The starting design is a 94-residue minibinder that lays a helix and an edge strand against a cytidine deaminase from Betaproteobacteria.

Target: MITLSKVPYDLNADNELVRGTLQTKKMSQVHPGIGPHSCWAGVAYFTGTRMGLQTGCSQMKSDLEYSPYKNQWVKYHGELSGLCQAIEAIARSGNTSGLLPIVGVYIGMSPCGRCGPALQNLLPDGVTVLYSFDYATEKAAWEVAATALCR

Starting binder: QKRTRVTFGGLTIDYPKDPFALEDRIMDGFLAAALAYRDGEISREEYIARVEALFEEARANPNVTVDPADYDPERLLSLEYIFSGNAIRWEWDV

In silico complex, binder last:
């Protein structure tokens, strides 16, 4: 079972997972194909000595992605595509001998009704997922905040 | 004491604590130069000069180090490298 927790959409957060993910999104502006409303995810994982951060962006998304932690194909919305990219990158860096432990996830908007089950299927049990906006009720507020982040 | 490390282009900022003012200054300064270069407002040479000046200012700070094996300012000319996961690394104590 994963845990969802709401946190401020704040580049200055006292939380490296949130801060690092939003900093990466802000820097993504240098890429002409990535707009301010792109869906970014951050994954905190244990490197063996310290926490590390891996991010991903919806610009390379697919409707169907393989979850190495669940060993199955998962269908999801574009807002989870960045998460799948980040998970795949972590799995590749761990090579064939194992997967690096995922500890936490940050996504700017909560999973939608179709994305909630996919999120639980994608992640190991016990992972905390942080989010800042409710997809069903706060999408417009997210759009304003994301635009302000990127100027 | 818990520490956060941010590595950007081989330059590592190792903070004892908040605020992240130096990190913000470096990242905002870099972003401005990169956008100006992408948009054709400055030359490649001016982009390089701005990034080098920014990093030189940052290296004066005692919390900043350079790993010679990772430091490659020419890679910062590649926008794809910046977002490959190799240019910006975040690590922190548990």
């Amino acid at each position: 079972m994963i845990t969802l927790s709401k946190v401020p959409y704040d580049l200055n957060a006292d939380n490296e997972l949130v801060r690092g993910t939003l900093q990466t999104k802000k820097m993504s502006q240098v890429h002409p194909g990535i707009g301010p409303h792109s869906c970014w995810a951050g994954v905190a994982y244990f490197t063996g000595t310290r926490m590390g951060l891996q991010t991903g962006c919806s610009q390379m998304k697919s409707d169907l992605e393989y979850s190495p932690y669940k060993n199955q194909w998962v269908k999801y919305h574009g807002e989870l595509s960045g998460l799948c990219q980040a998970i795949e990158a972590i799995a590749r860096s761990g090579n064939t001998s194992g997967l690096l432990p995922i500890v936490g996830v940050y996504i700017g908007m909560s999973p939608c009704g179709r994305c909630g089950p996919a999120l639980q299927n994608l992640l190991p049990d016990g992972v905390t997922v942080l989010y800042s906006f409710d997809y069903a009720t706060e999408k417009a507020a997210w759009e304003v905040a994301a635009t302000a982040l990127c100027r | 004491q818990k520490r956060t490390r941010v590595t950007f282009g081989g330059l590592t900022i190792d903070y004892p604590k908040d605020p992240f003012a130096l990190e913000d200054r470096i990242m905002d300064g870099f972003l401005a130069a990169a956008l100006a270069y992408r948009d054709g407002e400055i030359s490649r040479e001016e982009y390089i000069a701005r990034v080098e000046a920014l990093f030189e200012e940052a290296r004066a700070n005692p919390n900043v180090t350079v790993d010679p094996a990772d430091y490659d300012p020419e890679r910062l000319l590649s926008l794809e490298y910046i977002f490959s996961g190799n240019a910006i690394r975040w690590e922190w104590d548990v």

The binder's first helix lies along the target's helical stretch from R19 to V30. Its last strand pairs with the backbone of target M51 and L53, with binder W90 and W92 packed alongside. Every structure and binding effect here is inferred by computation, not observed in an experiment.

## Mutant 1

We begin with L31I, A34G and E91D. Binder L31 rests on target K26, M27 and Q29, binder A34 meets target V30, and binder E91 grazes target R50 and M51.

Binding is predicted to diminish sharply, so we keep the starting design. No reliable pose emerges. Glycine and branched isoleucine may weaken the helix, but we cannot separate the three mutations.

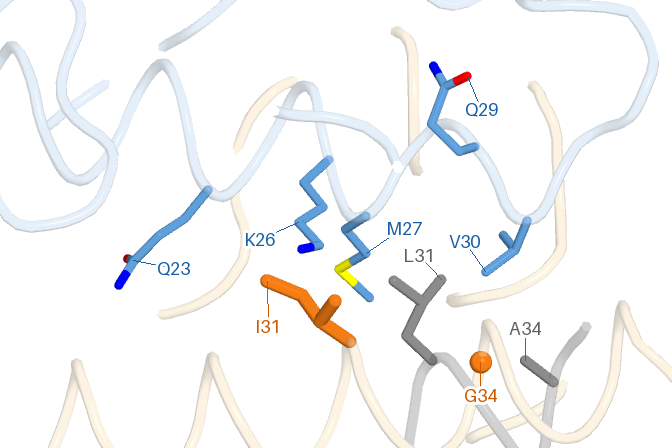
L31I and A34G near target K26, M27, Q29 and V30, with old side chains gray, new ones orange and target residues blue. Each close-up shows one of several predicted models, with close polar atoms joined by dashes; some don't hold up in repeat predictions, and the text doesn't count them.

## Mutant 2

Next come L35K, L79P and A87F. The first leucine touches target Q29 and V30, the second touches V30, and the alanine has no steady partner.

This mutant is predicted to bind more tightly and becomes the current lead. The lysine hydrogen-bonds to the backbone of target C150 and R151, the proline meets target H31, and the phenylalanine covers target M27. Extra nonpolar burial and lysine's polar reach could both contribute.

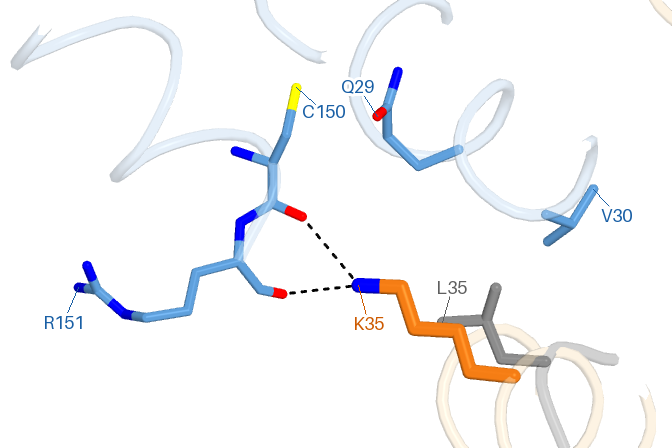
L35K with target Q29, V30, C150 and R151.

## Mutant 3

Now take R3P, L31V and F83N. In the current lead, R3 makes a backbone hydrogen bond to target R50, L31 lies against target K26 and M27, and F83 against target I34, C57 and M60.

The combination is expected to hurt and is dropped. Proline loses the hydrogen bond, valine trades target K26 for V30, and asparagine keeps only target M60. Uncovering that nonpolar patch is one plausible cost.

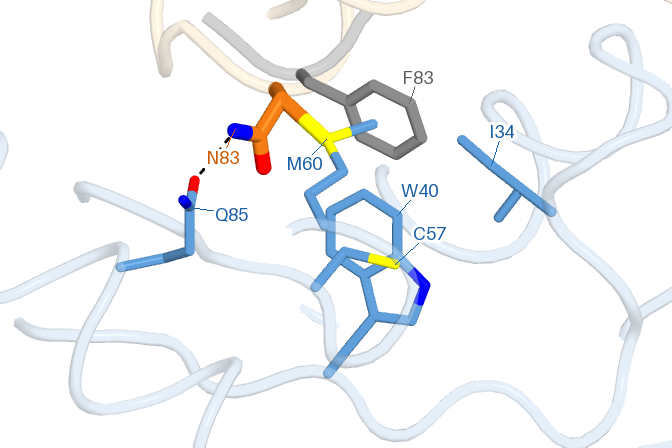
F83N among target I34, W40, C57 and M60.

## Mutant 4

G9A and D18A alter loop residues with no steady target contact, while F20R replaces a ring resting on target R19.

Predicted binding is essentially unchanged, and the current lead stays. The alanines make no lasting contacts. The arginine hydrogen-bonds to the backbone of target N12 and A13, but its positive charge sits near target R19, perhaps cancelling the gain.

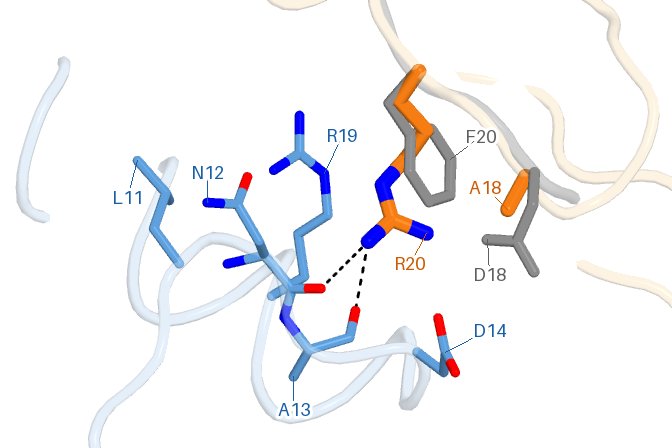
F20R and D18A near target N12, A13 and R19.

## Mutant 5

On the last strand we try W90L, E91K and W92Y. W90 packs against target E16, R19, G20, Q23 and L53, and W92 against target E16, A44 and M51 through L53. Between them, E91 forms a salt bridge with target R50.

We set this mutant aside, as it is predicted to bind far more weakly. The complex has no dependable model. Smaller side chains probably underfill the space between the target's helix and strand, and lysine may repel target R50.

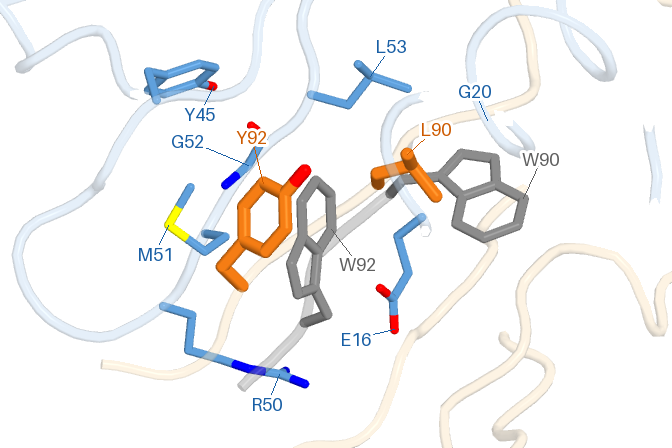
W90L and W92Y, overlaid on the earlier design's pose, with target E16, G20 and M51 through L53.

## Mutant 6

E23S, L31M and A34L all fall on the first helix. E23 pairs with target R19 and hydrogen-bonds to target Q23, L31 touches target K26 and M27, and A34 faces target V30.

These mutations are expected to hurt badly and go no further. Serine has no steady partner, methionine shifts from target K26 to V30, and leucine stays on V30. Binder D28 also loses its salt bridge to target K26, suggesting that added bulk displaces the helix.

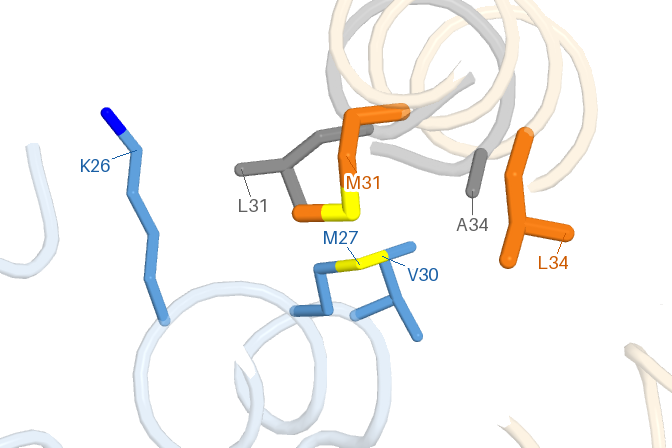
L31M and A34L beside target K26, M27 and V30.

## Mutant 7

Consider F20Y, P79H and E91K, whose original residues contact target R19, H31 and R50, respectively.

The prediction is much weaker binding, leaving the current lead in place. Without a trustworthy pose we can only speculate: the loop may miss proline's rigidity, and lysine again puts a positive charge where target R50 had an acidic partner.

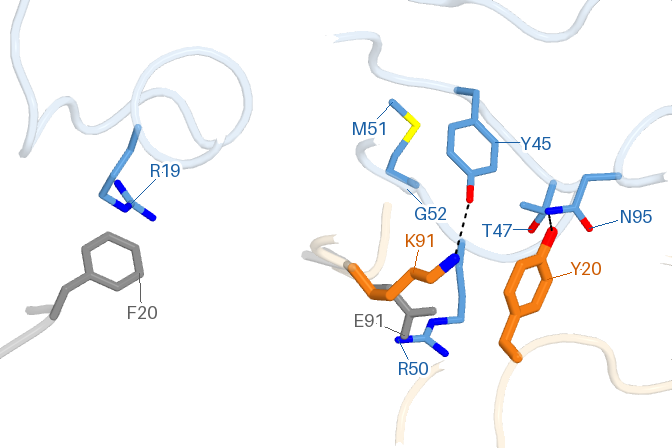
E91K and F20Y with target R19, R50 and M51.

## Mutant 8

Here we have E23L, R38Y and L76G. E23 engages target R19 and Q23, R38 hydrogen-bonds to the backbone of target Q29 and touches P32, and L76 brushes target V30.

Together they are predicted to diminish binding greatly, and we discard them. Leucine and glycine find no steady partners, while tyrosine retains only target P32. Losing polar anchors at both ends of the helix may be responsible.

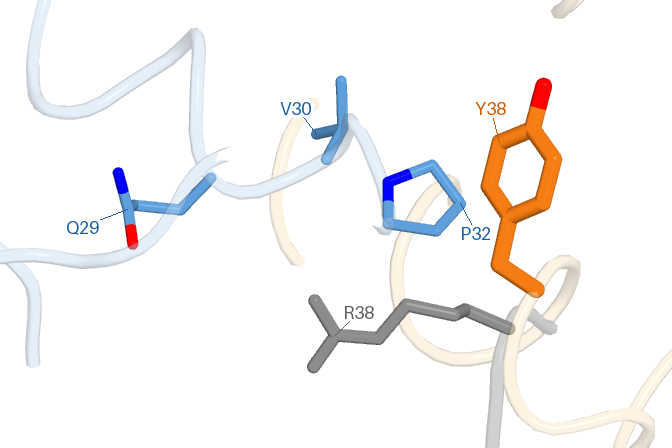
R38Y next to target Q29, V30 and P32.

## Mutant 9

We turn to I88V, E91R and D93R. The isoleucine sits on target Q23 and M27, and both acids form salt bridges with target R50.

Far weaker binding is predicted, so nothing carries forward. The binder's placement is uncertain, but surrounding target R50 with arginines would likely turn attraction into repulsion.

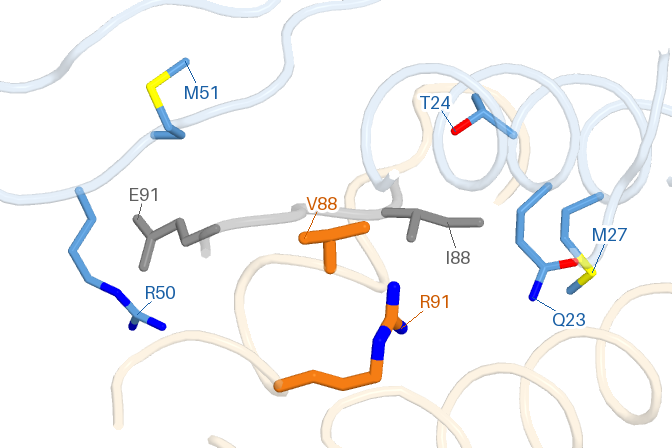
I88V and E91R, overlaid on the earlier design's pose, near target Q23, M27 and R50.

## Mutant 10

This mutant combines G9A, E23A and P79G. G9 has no regular partner, E23 reaches target R19 and Q23, and P79 leans on target H31.

It is predicted to bind more weakly, and the current lead stands. Neither alanine holds a contact, and glycine only skims target H31. A missing salt bridge and a looser loop are both reasonable explanations.

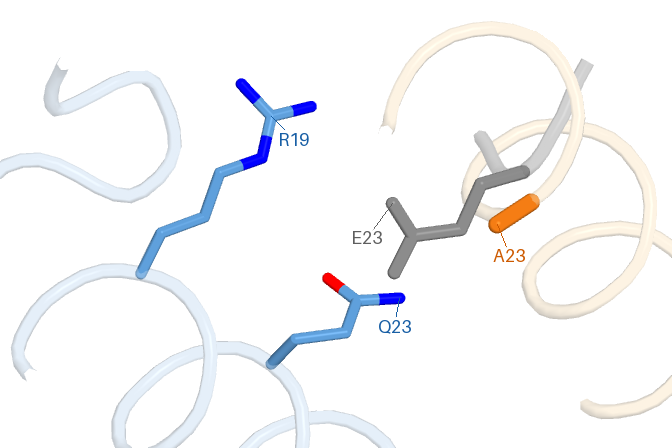
E23A opposite target R19 and Q23.

## Mutant 11

Next are F8H, D18L and K35R. F8 touches target M27, D18 has no steady contact, and K35 bonds to the backbone of target C150 and R151.

The set is expected neither to help nor to hurt appreciably, and is not adopted. Histidine still meets target M27, leucine stays unengaged, and arginine keeps the bond to target C150. Ring for ring and base for base, the swaps seem to preserve enough of the chemistry.

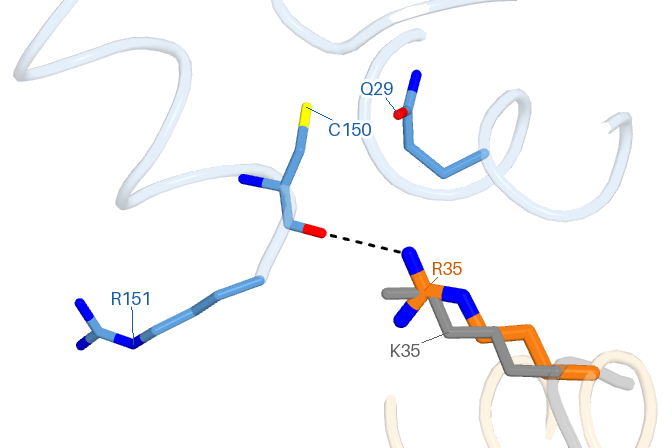
K35R with target Q29, C150 and R151.

## Mutant 12

Now I13L joins D18A and F20R. Of the original residues, only F20 has a steady contact, with target R19.

This trio is predicted to boost binding and becomes the current lead. The arginine hydrogen-bonds to the backbone of target A13 and D14, while leucine and alanine remain unengaged. Mutant 4 differs only in carrying G9A instead of I13L. Neither site holds the target, so the contacts do not readily explain the difference, and arginine cannot take sole credit.

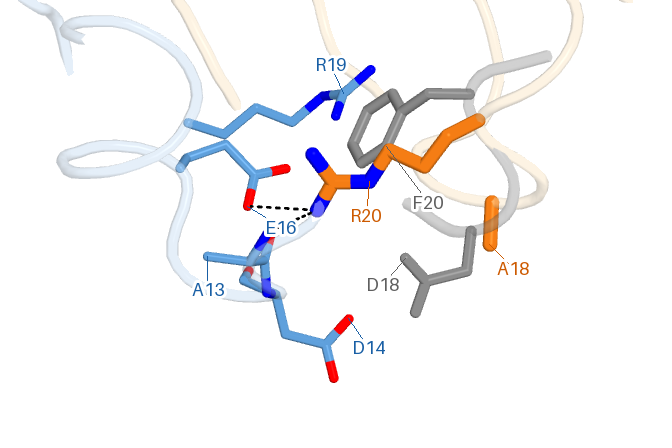
F20R and D18A near target A13, D14 and R19.

## Mutant 13

We try L77F, F83S and I88L. L77 contacts target V30, F83 covers target I34, C57 and Q59, and I88 rests on target M27.

Binding is predicted to diminish, so these are left behind. Phenylalanine merely grazes target V30 and H31, and leucine touches target T24 and M27. Serine gains a backbone hydrogen bond with target C57 but gives up the ring's packing. As in mutant 3, a small polar residue seems a poor match here.

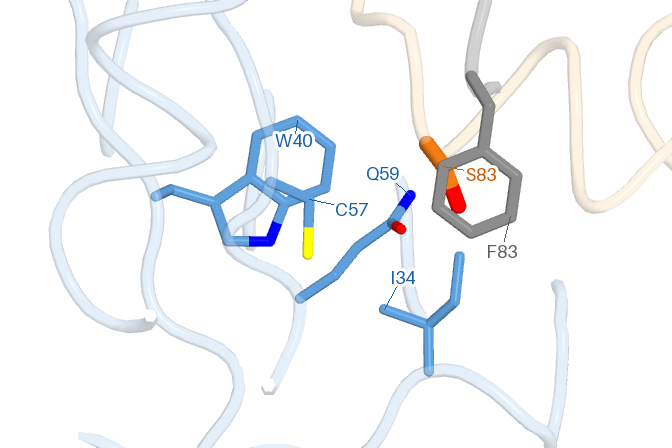
F83S among target I34, W40, C57 and Q59.

## Mutant 14

Take E23Y, D24E and L76F. Both acids form salt bridges with target R19, and L76 lightly touches target V30.

The mutations are expected to hurt, and we keep the current lead. Tyrosine and the longer glutamate both lose target R19, while phenylalanine adds little at target V30. Apparently an acid needs the right reach as well as the right charge.

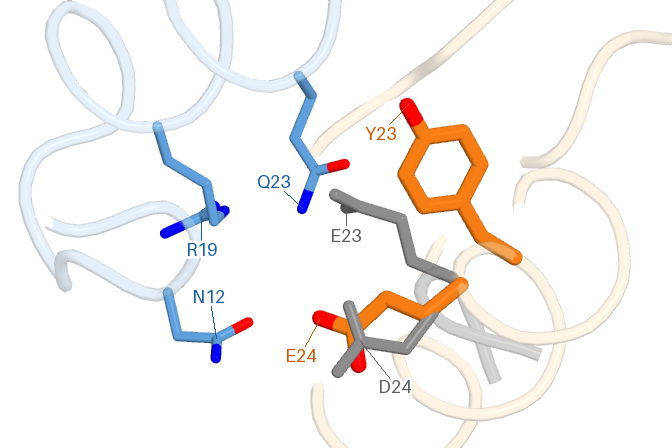
D24E and E23Y around target N12, R19 and Q23.

## Mutant 15

Here the mutations are F30W, L77M and E91K. F30 packs against target M27 and L77 against target V30, while E91 now only skirts target R50 through G52.

This mutant is predicted to bind much more weakly and is not kept. Tryptophan and methionine retain their partners, lysine has none, and contacts shift elsewhere, with binder T4 losing its hydrogen bond to target E16. These changes do not clearly explain so large a drop.

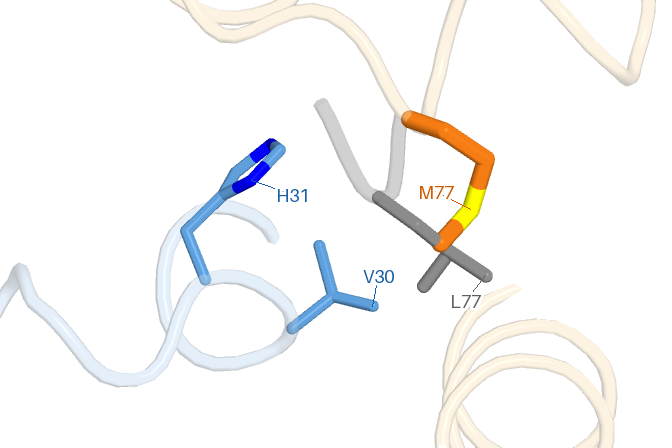
L77M beside target V30 and H31.

## What the target favors

The best design overall is mutant 12, which carries I13L, D18A, F20R, L35K, L79P and A87F. It is predicted to bind far more tightly than the start, with a confidently modelled interface.

Final binder: QKRTRVTFGGLTLDYPKAPRALEDRIMDGFLAAAKAYRDGEISREEYIARVEALFEEARANPNVTVDPADYDPERLLSPEYIFSGNFIRWEWDV

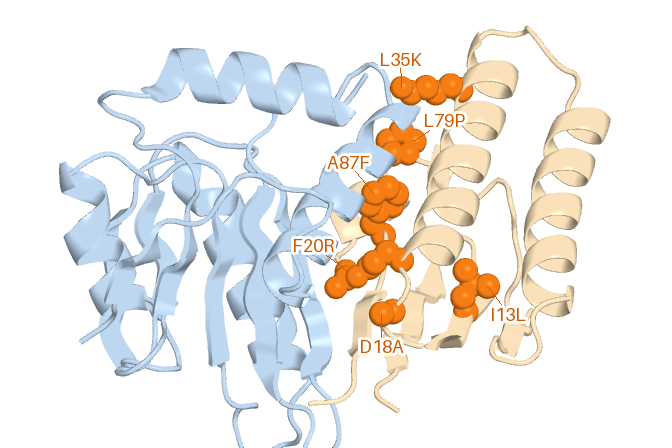
The final complex, with the target pale blue, the binder pale orange and side chains that differ from the start as orange spheres.

Because mutations always come in groups, advice on single positions is tentative. The predictions favor nonpolar cover for target M27 and V30, supplied by binder M27, F30, L31, A34, L77, F87 and I88. They also favor large aromatics at binder 83, over target I34 and C57, and at binder 90 and 92, where the strands pair. Proline suits binder 79, against target H31.

Around this packing, the models favor acids at binder 23 and 24 for target R19, at 28 for target K26, and at 93 for target R50. Long basic side chains at binder 20, 35 and 38 can reach the target's backbone.

The predictions argue against shrinking the large aromatics, replacing binder E23 or L31, or adding positive charge near target R50. Binder E91 is also best left alone: every mutant that changes it is expected to hurt badly, even the one with aspartate, so charge may be only part of the story.